A surface that mixes exposed nonpolar side chains with charged ones poses a double problem: a binder has to cover the former without burying the latter unpaired. The site on the low molecular weight protein-tyrosine-phosphatase Ptp of Acidipropionibacterium jensenii was of this kind, with leucine, proline and methionine lying among acidic and basic residues.

The target sequence was: MAFEILVVCTGNICRSPIAAQLLAVGLDAAHVHSAGVAAVVGSDIASGMLEAIERAGVPVVPHAARQVTEPMIAHSDLVLTMDTDQRSWILGRVPMALKRAYTLREFALICDYLDTSGEITWPVRLDDESRLQDLMDRASQQRGRFPLGPNLVIDDPFRREAEDYDRALAEIRAAVDQIVTTVRHSPRNRAAQIG

The starting design, a helical minibinder of 80 residues, was: MDEIKYIYRLIKEYEYQQLRYYLEAIYDVVEDGSITEDSVEEFIDVLDEFSEGDDEEYNEILRIFKKLFRELFRRKRRRQ

Structure prediction before any mutation:
């Protein structure tokens, strides 16, 4: 089966839908879903986030918010949350997700570290699904490298100012870009680009 | 000796950042209060996958944490 990624926020109307869409565009080999721990079931993306997406020129598709379930978590190879409270909610219900549940920003920082450290040595022909599996193994060895704190979370912009939505979107795009870049690049591909 | 302080001192001395992260994450799950007895044993099973073979200090930390984790959860159950 495809590599399964579940992106989780609270309402599934601001952060996780756009993060999941951007990941799905960047990671052809992954099946990317989103859900909320307290979802506004059936709702499309919140108007404040749609306005931020329009300002940034990011295309978006229709969305229907849904509640995260234990089977969704159990089926996923990677679970990405917006903050640590959502991660704790998930782990309390599916402890086996301990090694595969990260905040989005933590996972992106680990990807950046692995990408720049030279530890990734994938053959050019290695498919993206195999790269994702290897990345999971390597990421688990880097847990704790980055201290827990505000820089590992993306605050909920819901019912806040346009600036808060813009900031959340920018943080999501930066984190997703790093993850996609890591999966698609290899030391050989980067060396070829330079030389 | 306070076993919690002892564990943190060993983690810091031997730079077991990954283990510290997982232990803190599990502690937060227990404090959340939604964890079940079956989930406690599942966490113990997951922790066994972190074993470092013959690293005696790492394995001592893991053993102490498993004991404290079960005790912490048992106290939580009594309050419910």
């Amino acid at each position: 089966m495809a590599f399964e990624i579940l992106v989780v926020c609270t309402g599934n109307i601001c952060r996780s839908p756009i993060a999941a869409q951007l990941l799905a565009v960047g990671l052809d080999a992954a099946h990317v879903h989103s859900a909320g721990v307290a979802a506004v079931v059936g709702s499309d993306i919140a108007s404040g986030m749609l306005e931020a997406i329009e300002r940034a020129g990011v295309p978006v598709v229709p969305h229907a918010a849904r509640q995260v379930t234990e089977p969704m978590i159990a089926h996923s190879d990677l679970v990405l949350t917006m903050d640590t409270d959502q991660r704790s909610w998930i782990l309390g219900r599916v402890p086996m997700a301990l090694k595969r549940a990260y905040t989005l920003r933590e996972f992106a920082l680990i990807c950046d570290y692995l990408d720049t450290s030279g530890e990734i040595t994938w053959p050019v022909r290695l498919d993206d699904e195999s790269r994702l599996q290897d990345l999971m193994d390597r990421a688990s060895q880097q847990r704790g490298r980055f201290p827990l704190g505000p820089n590992l979370v993306i605050d909920d912009p819901f019912r806040r100012e346009a600036e808060d939505y813009d900031r959340a979107l920018a943080e999501i795009r930066a984190a997703v870009d790093q993850i996609v870049t890591t999966v698609r690049h290899s030391p050989r591909n980067r060396a070829a680009q330079i030389g | 000796m306070d076993e919690i302080k002892y564990i943190y001192r060993l983690i810091k001395e031997y730079e077991y950042q990954q283990l510290r992260y997982y232990l803190e994450a599990i502690y937060d799950v227990v404090e959340d209060g939604s964890i079940t007895e079956d989930s406690v044993e599942e966490f113990i099973d997951v922790l066994d996958e972190f074993s470092e073979g013959d690293d005696e200090e790492y394995n001592e930390i893991l053993r102490i944490f498993k004991k404290l984790f079960r005790e912490l959860f048992r106290r939580k159950r009594r309050r419910q």

All structures and binding effects described here were predicted by computation, and none was measured. Each variant was built on the baseline, the best design up to that point, and compared with it. Every swap was in the binder.

The first variant, Q17→E with F50→Y, was predicted to bind about as strongly as the baseline. Binder loop residue Q17 had rested on target G144, whereas glutamate only grazed G144 and R143. In helix 3, F50 had met target L98 and K99, and tyrosine kept only K99. These contacts apparently mattered little, as did a lost backbone hydrogen bond between binder Q18 and target R143. Neither swap was kept.

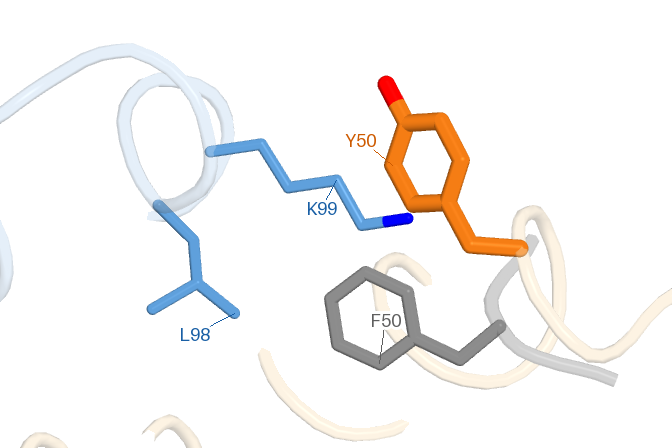
The F50→Y swap beside target L98 and K99, with the old side chain gray, the new one orange and target residues blue. Here and below, any dashes link polar atoms that lie close in one sampled model; some don't hold up in repeat predictions, and the text doesn't count them.

With R20→M, Y22→L and F50→Y, the modelled complex appeared far less stable than the baseline. In helix 2, R20 had hydrogen-bonded to the backbone of target G144, and Y22 had lain against target L98, K99 and R143. The variant could not be placed reliably and was discarded. Since F50→Y had been tolerated before, suspicion fell on the helix 2 swaps, though neither was isolated.

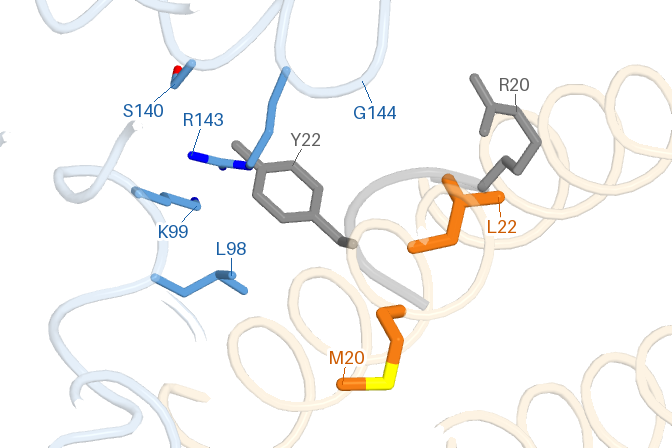
The Y22→L and R20→M swaps with target L98, K99, S140, R143 and G144.

The complex bearing S34→Y was predicted to be tighter than the baseline. Serine, in the loop after helix 2, had only brushed target G92 and R93. Tyrosine lay against target D85, S88 and W89 and hydrogen-bonded to D85, so the gain probably came from a ring that covered surface while its hydroxyl satisfied a carboxylate. Binder D32 also gained a hydrogen bond to target S88, while binder Q18 and R20 each lost one to the target backbone. This variant became the baseline.

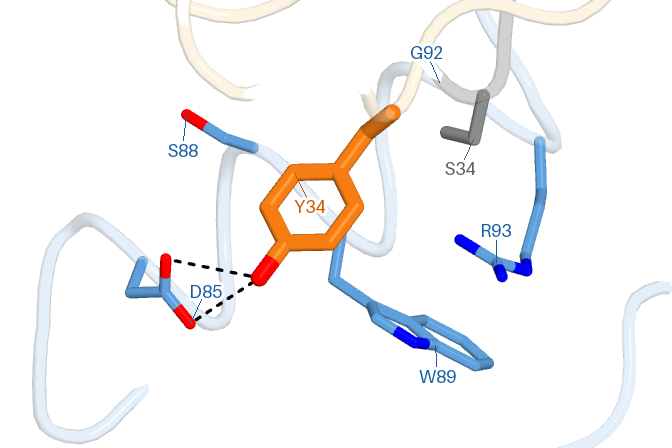
The S34→Y swap with target D85, S88, W89, G92 and R93.

In the variant with F43→V and F50→I, predicted binding was roughly preserved. Both helix 3 positions gave up a ring for a smaller, branched side chain. Valine kept target P95 but lost L91, and isoleucine kept target K99 but lost L98. Neither ring therefore seemed essential, and the baseline stood.

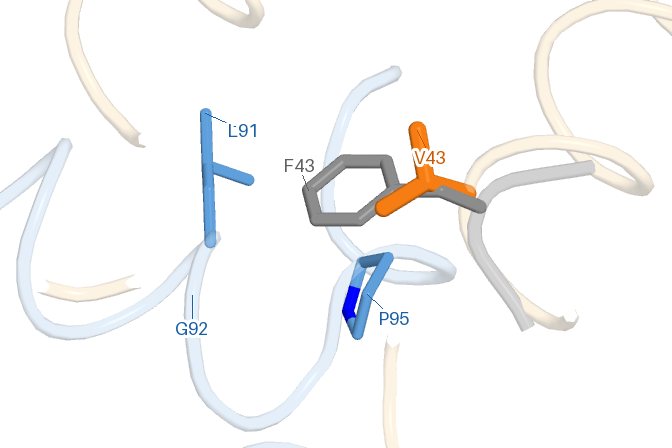
The F43→V swap with target L91, G92 and P95.

For F43→A alone, the model indicated impaired binding. Alanine, like valine, touched target P95 without reaching L91, so the loss of L91 could not by itself explain the result. A lone methyl group plausibly buried too little surface. Elsewhere, binder Y21 slipped off target G144, binder R20 regained its bond to that glycine, and binder E42 met target M96. F43 was retained.

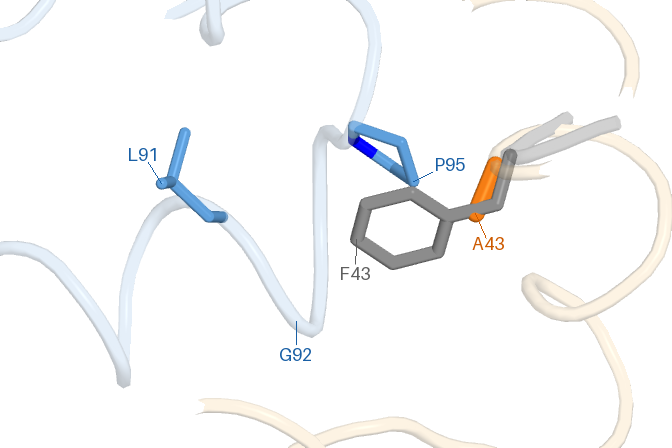
The F43→A swap with target L91, G92 and P95.

The variant combining Q18→K and E49→H was predicted to bind less strongly than the baseline. By this stage Q18, in helix 2, only skimmed target residues S140 to R143, and lysine made a hydrogen bond to target Q141. In helix 3, E49 had faint contact with target M96 and K99, and histidine had none that persisted. The contacts did not explain the decline, although both swaps made the binder more positive near the target's basic K99 and R143. Both were dropped.

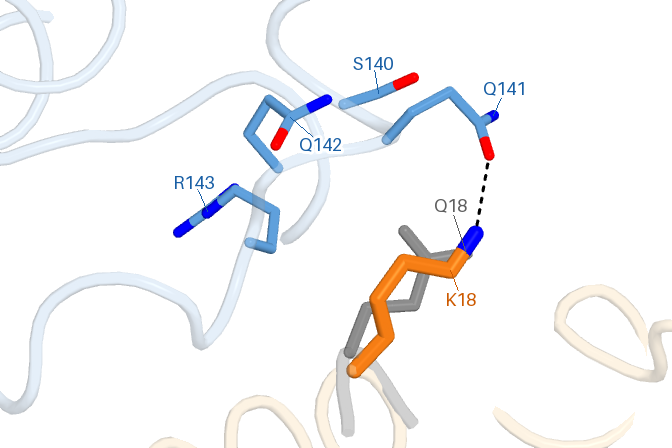
The Q18→K swap with target S140, Q141, Q142 and R143.

Carrying T36→I and V46→L, the modelled complex appeared more stable than the baseline. Loop residue T36 had scarcely reached target G92, whereas isoleucine settled against target R93, whose side chain offers a nonpolar stem as well as a charge. In helix 3, V46 had touched target P95, M96 and L98, and leucine engaged the latter two. Greater nonpolar burial at either position may have outweighed the lost bond between binder D32 and target S88. Both swaps were carried forward.

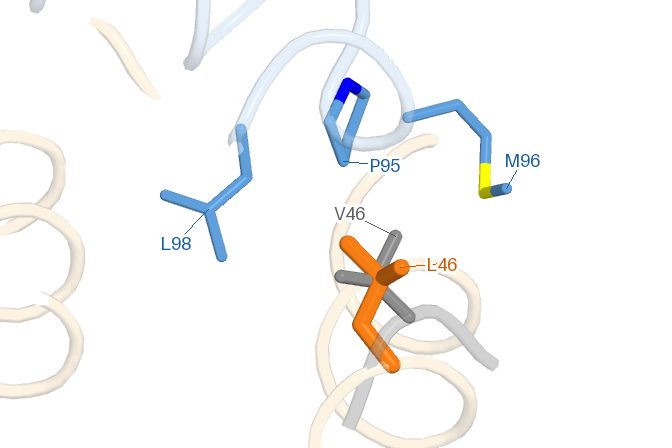
The V46→L swap with target P95, M96 and L98.

The binder bearing Y22→D, E60→K and R63→A was expected to form a tighter complex than the baseline. Aspartate gave up tyrosine's contact with target K99, stayed against L98 and formed a salt bridge with R143. Binder Q18 gained a hydrogen bond to the same arginine, while binder Y21 lost its bonds to target R87 and R143. Positions 60 and 63, in helix 4, made no lasting target contact before or after. The new charge pair was thus the likeliest cause, though it was not tested alone. All three swaps entered the baseline.

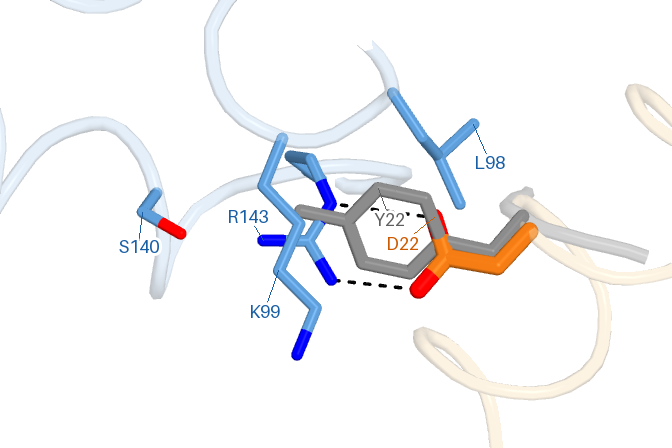
The Y22→D swap with target L98, K99, S140 and R143.

With D32→A, computed binding was essentially preserved. This helix 2 aspartate had already lost its bond to target S88, and alanine likewise stayed clear of the target, which fitted a dispensable side chain. A hydrogen bond from binder Q18 to target R143 disappeared without evident cost. The baseline was unchanged.

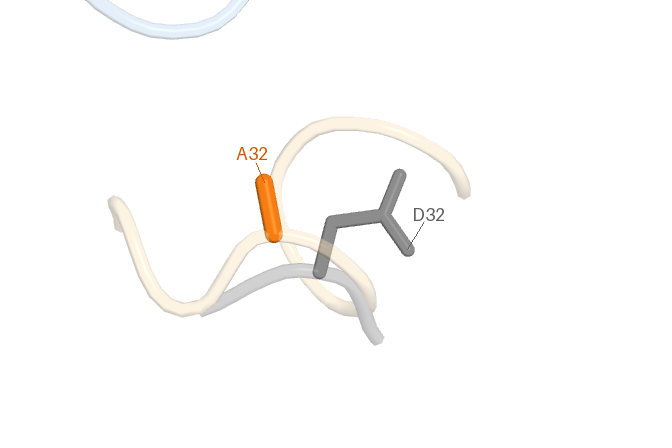
The D32→A swap, with no target residue near enough to be drawn.

For S39→W with L46→V, the model indicated severely impaired binding. In helix 3, S39 had hydrogen-bonded to the backbone of target G92 and touched P95, while binder L46 by now covered target P95, M96 and L98. No dependable arrangement of the new complex emerged. Valine at 46 had supported an interface in earlier designs, which suggested that tryptophan was too bulky for the serine's place, perhaps compounded by the loss of leucine. The variant was set aside.

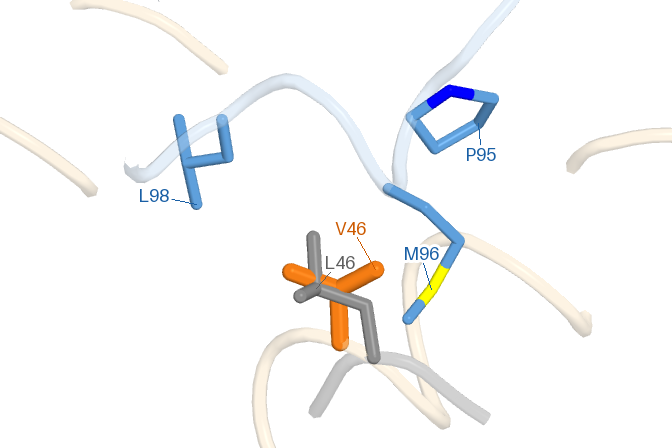
The L46→V swap with target P95, M96 and L98.

The variant with Q17→G and F50→L was predicted to bind more strongly than the baseline. Glycine abandoned the contact and hydrogen bond that Q17 had made with target G144, and leucine met target L98 just as phenylalanine had. Binder S39 gained contact with target R93, and binder Q18 lost a bond to the backbone of target S140. These contacts offered no clear explanation; glycine may have relaxed the loop, or leucine may have fitted more comfortably. Both swaps were kept.

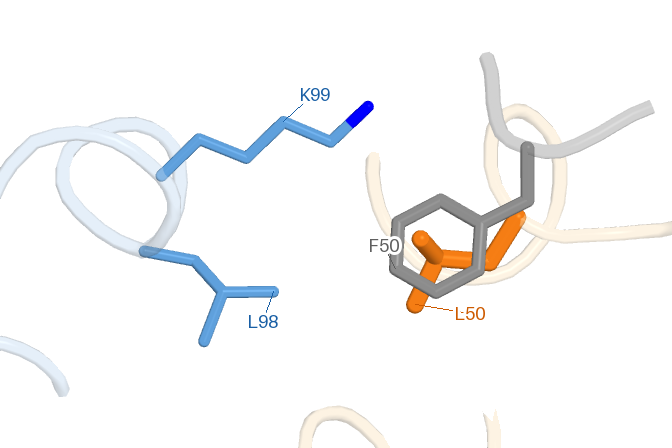
The F50→L swap with target L98 and K99.

With Y16→L, the computed complex appeared less stable than the baseline. This loop tyrosine had rested on target P147, and leucine found no lasting partner. Aromatic faces associate well with proline rings, so losing that pairing was a plausible cause. Binder Y34 also lost its hydrogen bond to target D85, although binder Q18 recovered its bond to target S140. Y16 stayed.

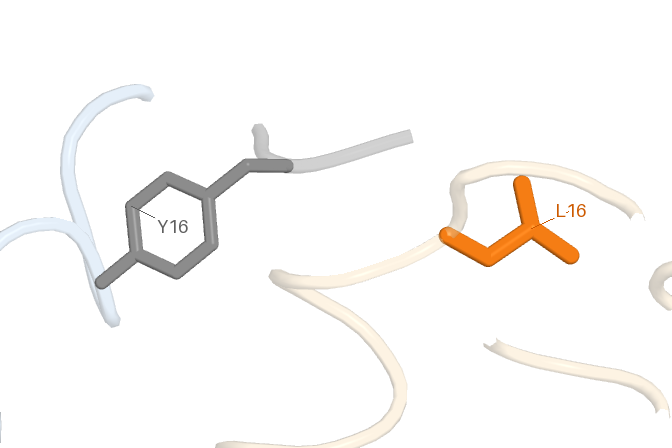
The Y16→L swap, with the old binder laid onto the new pose and no target residue near enough to be drawn.

The complex bearing V30→Y, D32→A and F43→W was predicted to be tighter than the baseline. F43 had been touching target G92 and P95. Tryptophan covered those and L91, and also hydrogen-bonded to the backbone of target L91 and G92, an option its indole NH offered and a phenyl ring did not. Binder Y34 gained a backbone hydrogen bond with target R93. In helix 2, position 30 stayed off the interface, while alanine at 32 removed a negative charge that now lay near target D85. Because D32→A had earlier been neutral, tryptophan seemed the main contributor, though relief of repulsion may have helped. All three swaps were adopted.

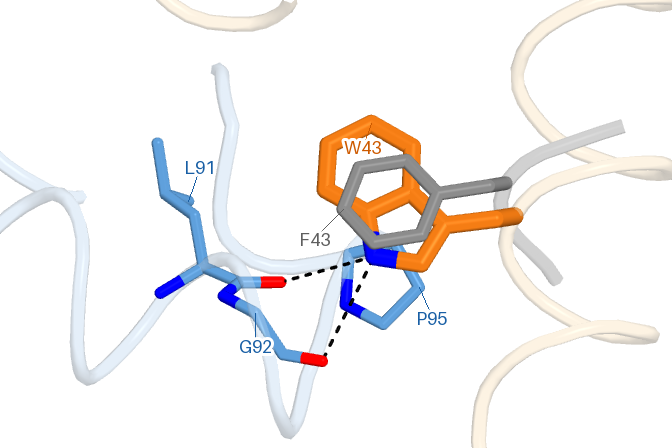
The F43→W swap with target L91, G92 and P95.

In the variant with D22→W and I36→W, predicted binding was greatly diminished. Tryptophan at 22 lay against target L98, K99 and R143, much as the original tyrosine had, but forfeited the salt bridge. Tryptophan at 36 lost isoleucine's hold on target R93. Binder Y16 also left target P147, and binder Y34 lost its bond to target D85, while binder Q18 and Y21 gained hydrogen bonds. The added bulk may have shifted the whole interface, and neither swap was kept.

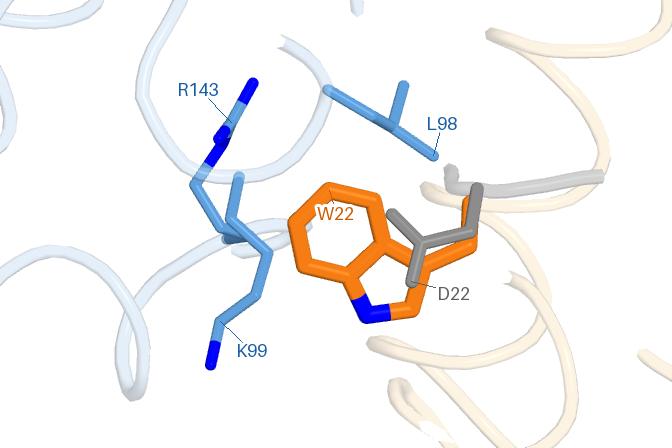
The D22→W swap with target L98, K99 and R143.

For E42→L, E49→M and Q80→R, the model indicated sharply impaired binding. In helix 3, E42 had leaned on target P95 and E49 had grazed target M96, while the binder's terminal Q80 had no settled contact. The variant had no trustworthy placement, so new contacts could not be read. Removing two acids and adding a base may have been unfavorable against this arginine-rich site. The baseline stood.

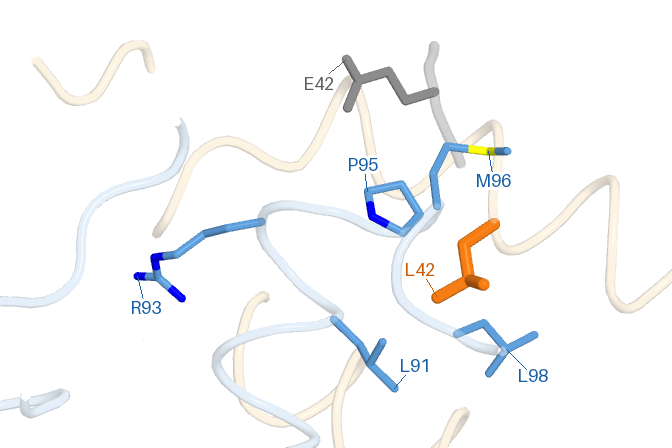
The E42→L swap, with the variant laid onto the earlier design's pose beside target L91, R93, P95, M96 and L98.

The best design overall was the variant that introduced V30→Y, D32→A and F43→W, having inherited Q17→G, Y22→D, S34→Y, T36→I, V46→L, F50→L, E60→K and R63→A. It was predicted to bind far better than the starting design, through a confidently modelled interface.

Its sequence was: MDEIKYIYRLIKEYEYGQLRYDLEAIYDVYEAGYIIEDSVEEWIDLLDELSEGDDEEYNKILAIFKKLFRELFRRKRRRQ

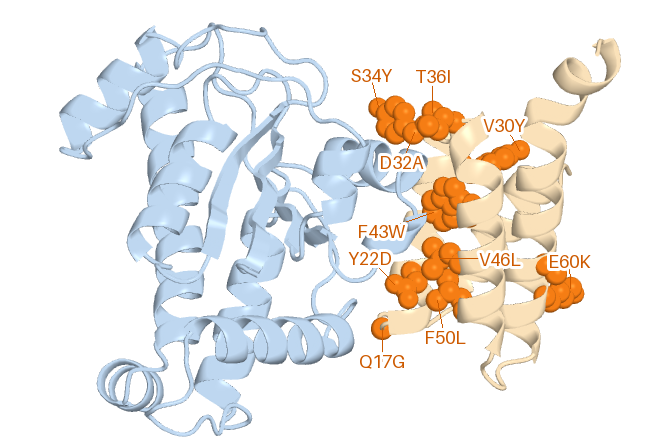
The whole final complex, with the target pale blue, the binder pale orange and side chains that differ from the start shown as orange spheres.

The predictions favored a binder that covered the target's nonpolar stretch of L91, P95, M96 and L98, here with V29, W43, L46 and L50, and that placed I36 against target R93. Aromatic side chains able to hydrogen-bond suited the more polar spots: binder Y34 at target D85, binder W43 at the backbone of target L91 and G92, and the unvaried binder Y21 at target E106. Binder Y16 supplied a ring for target P147, binder D22 an acid for target R143, which binder Q18 also held, and binder S39 a small polar partner for target G92. Single swaps supported the tyrosines at 16 and 34 and a side chain larger than alanine at 43; the other preferences were inferred from combined swaps or from contacts alone. The predictions disfavored alanine at 43 and leucine at 16, along with combinations that put tryptophan at 22, 36 or 39, made both 20 and 22 aliphatic, or removed acids from helix 3 while adding positive charge elsewhere.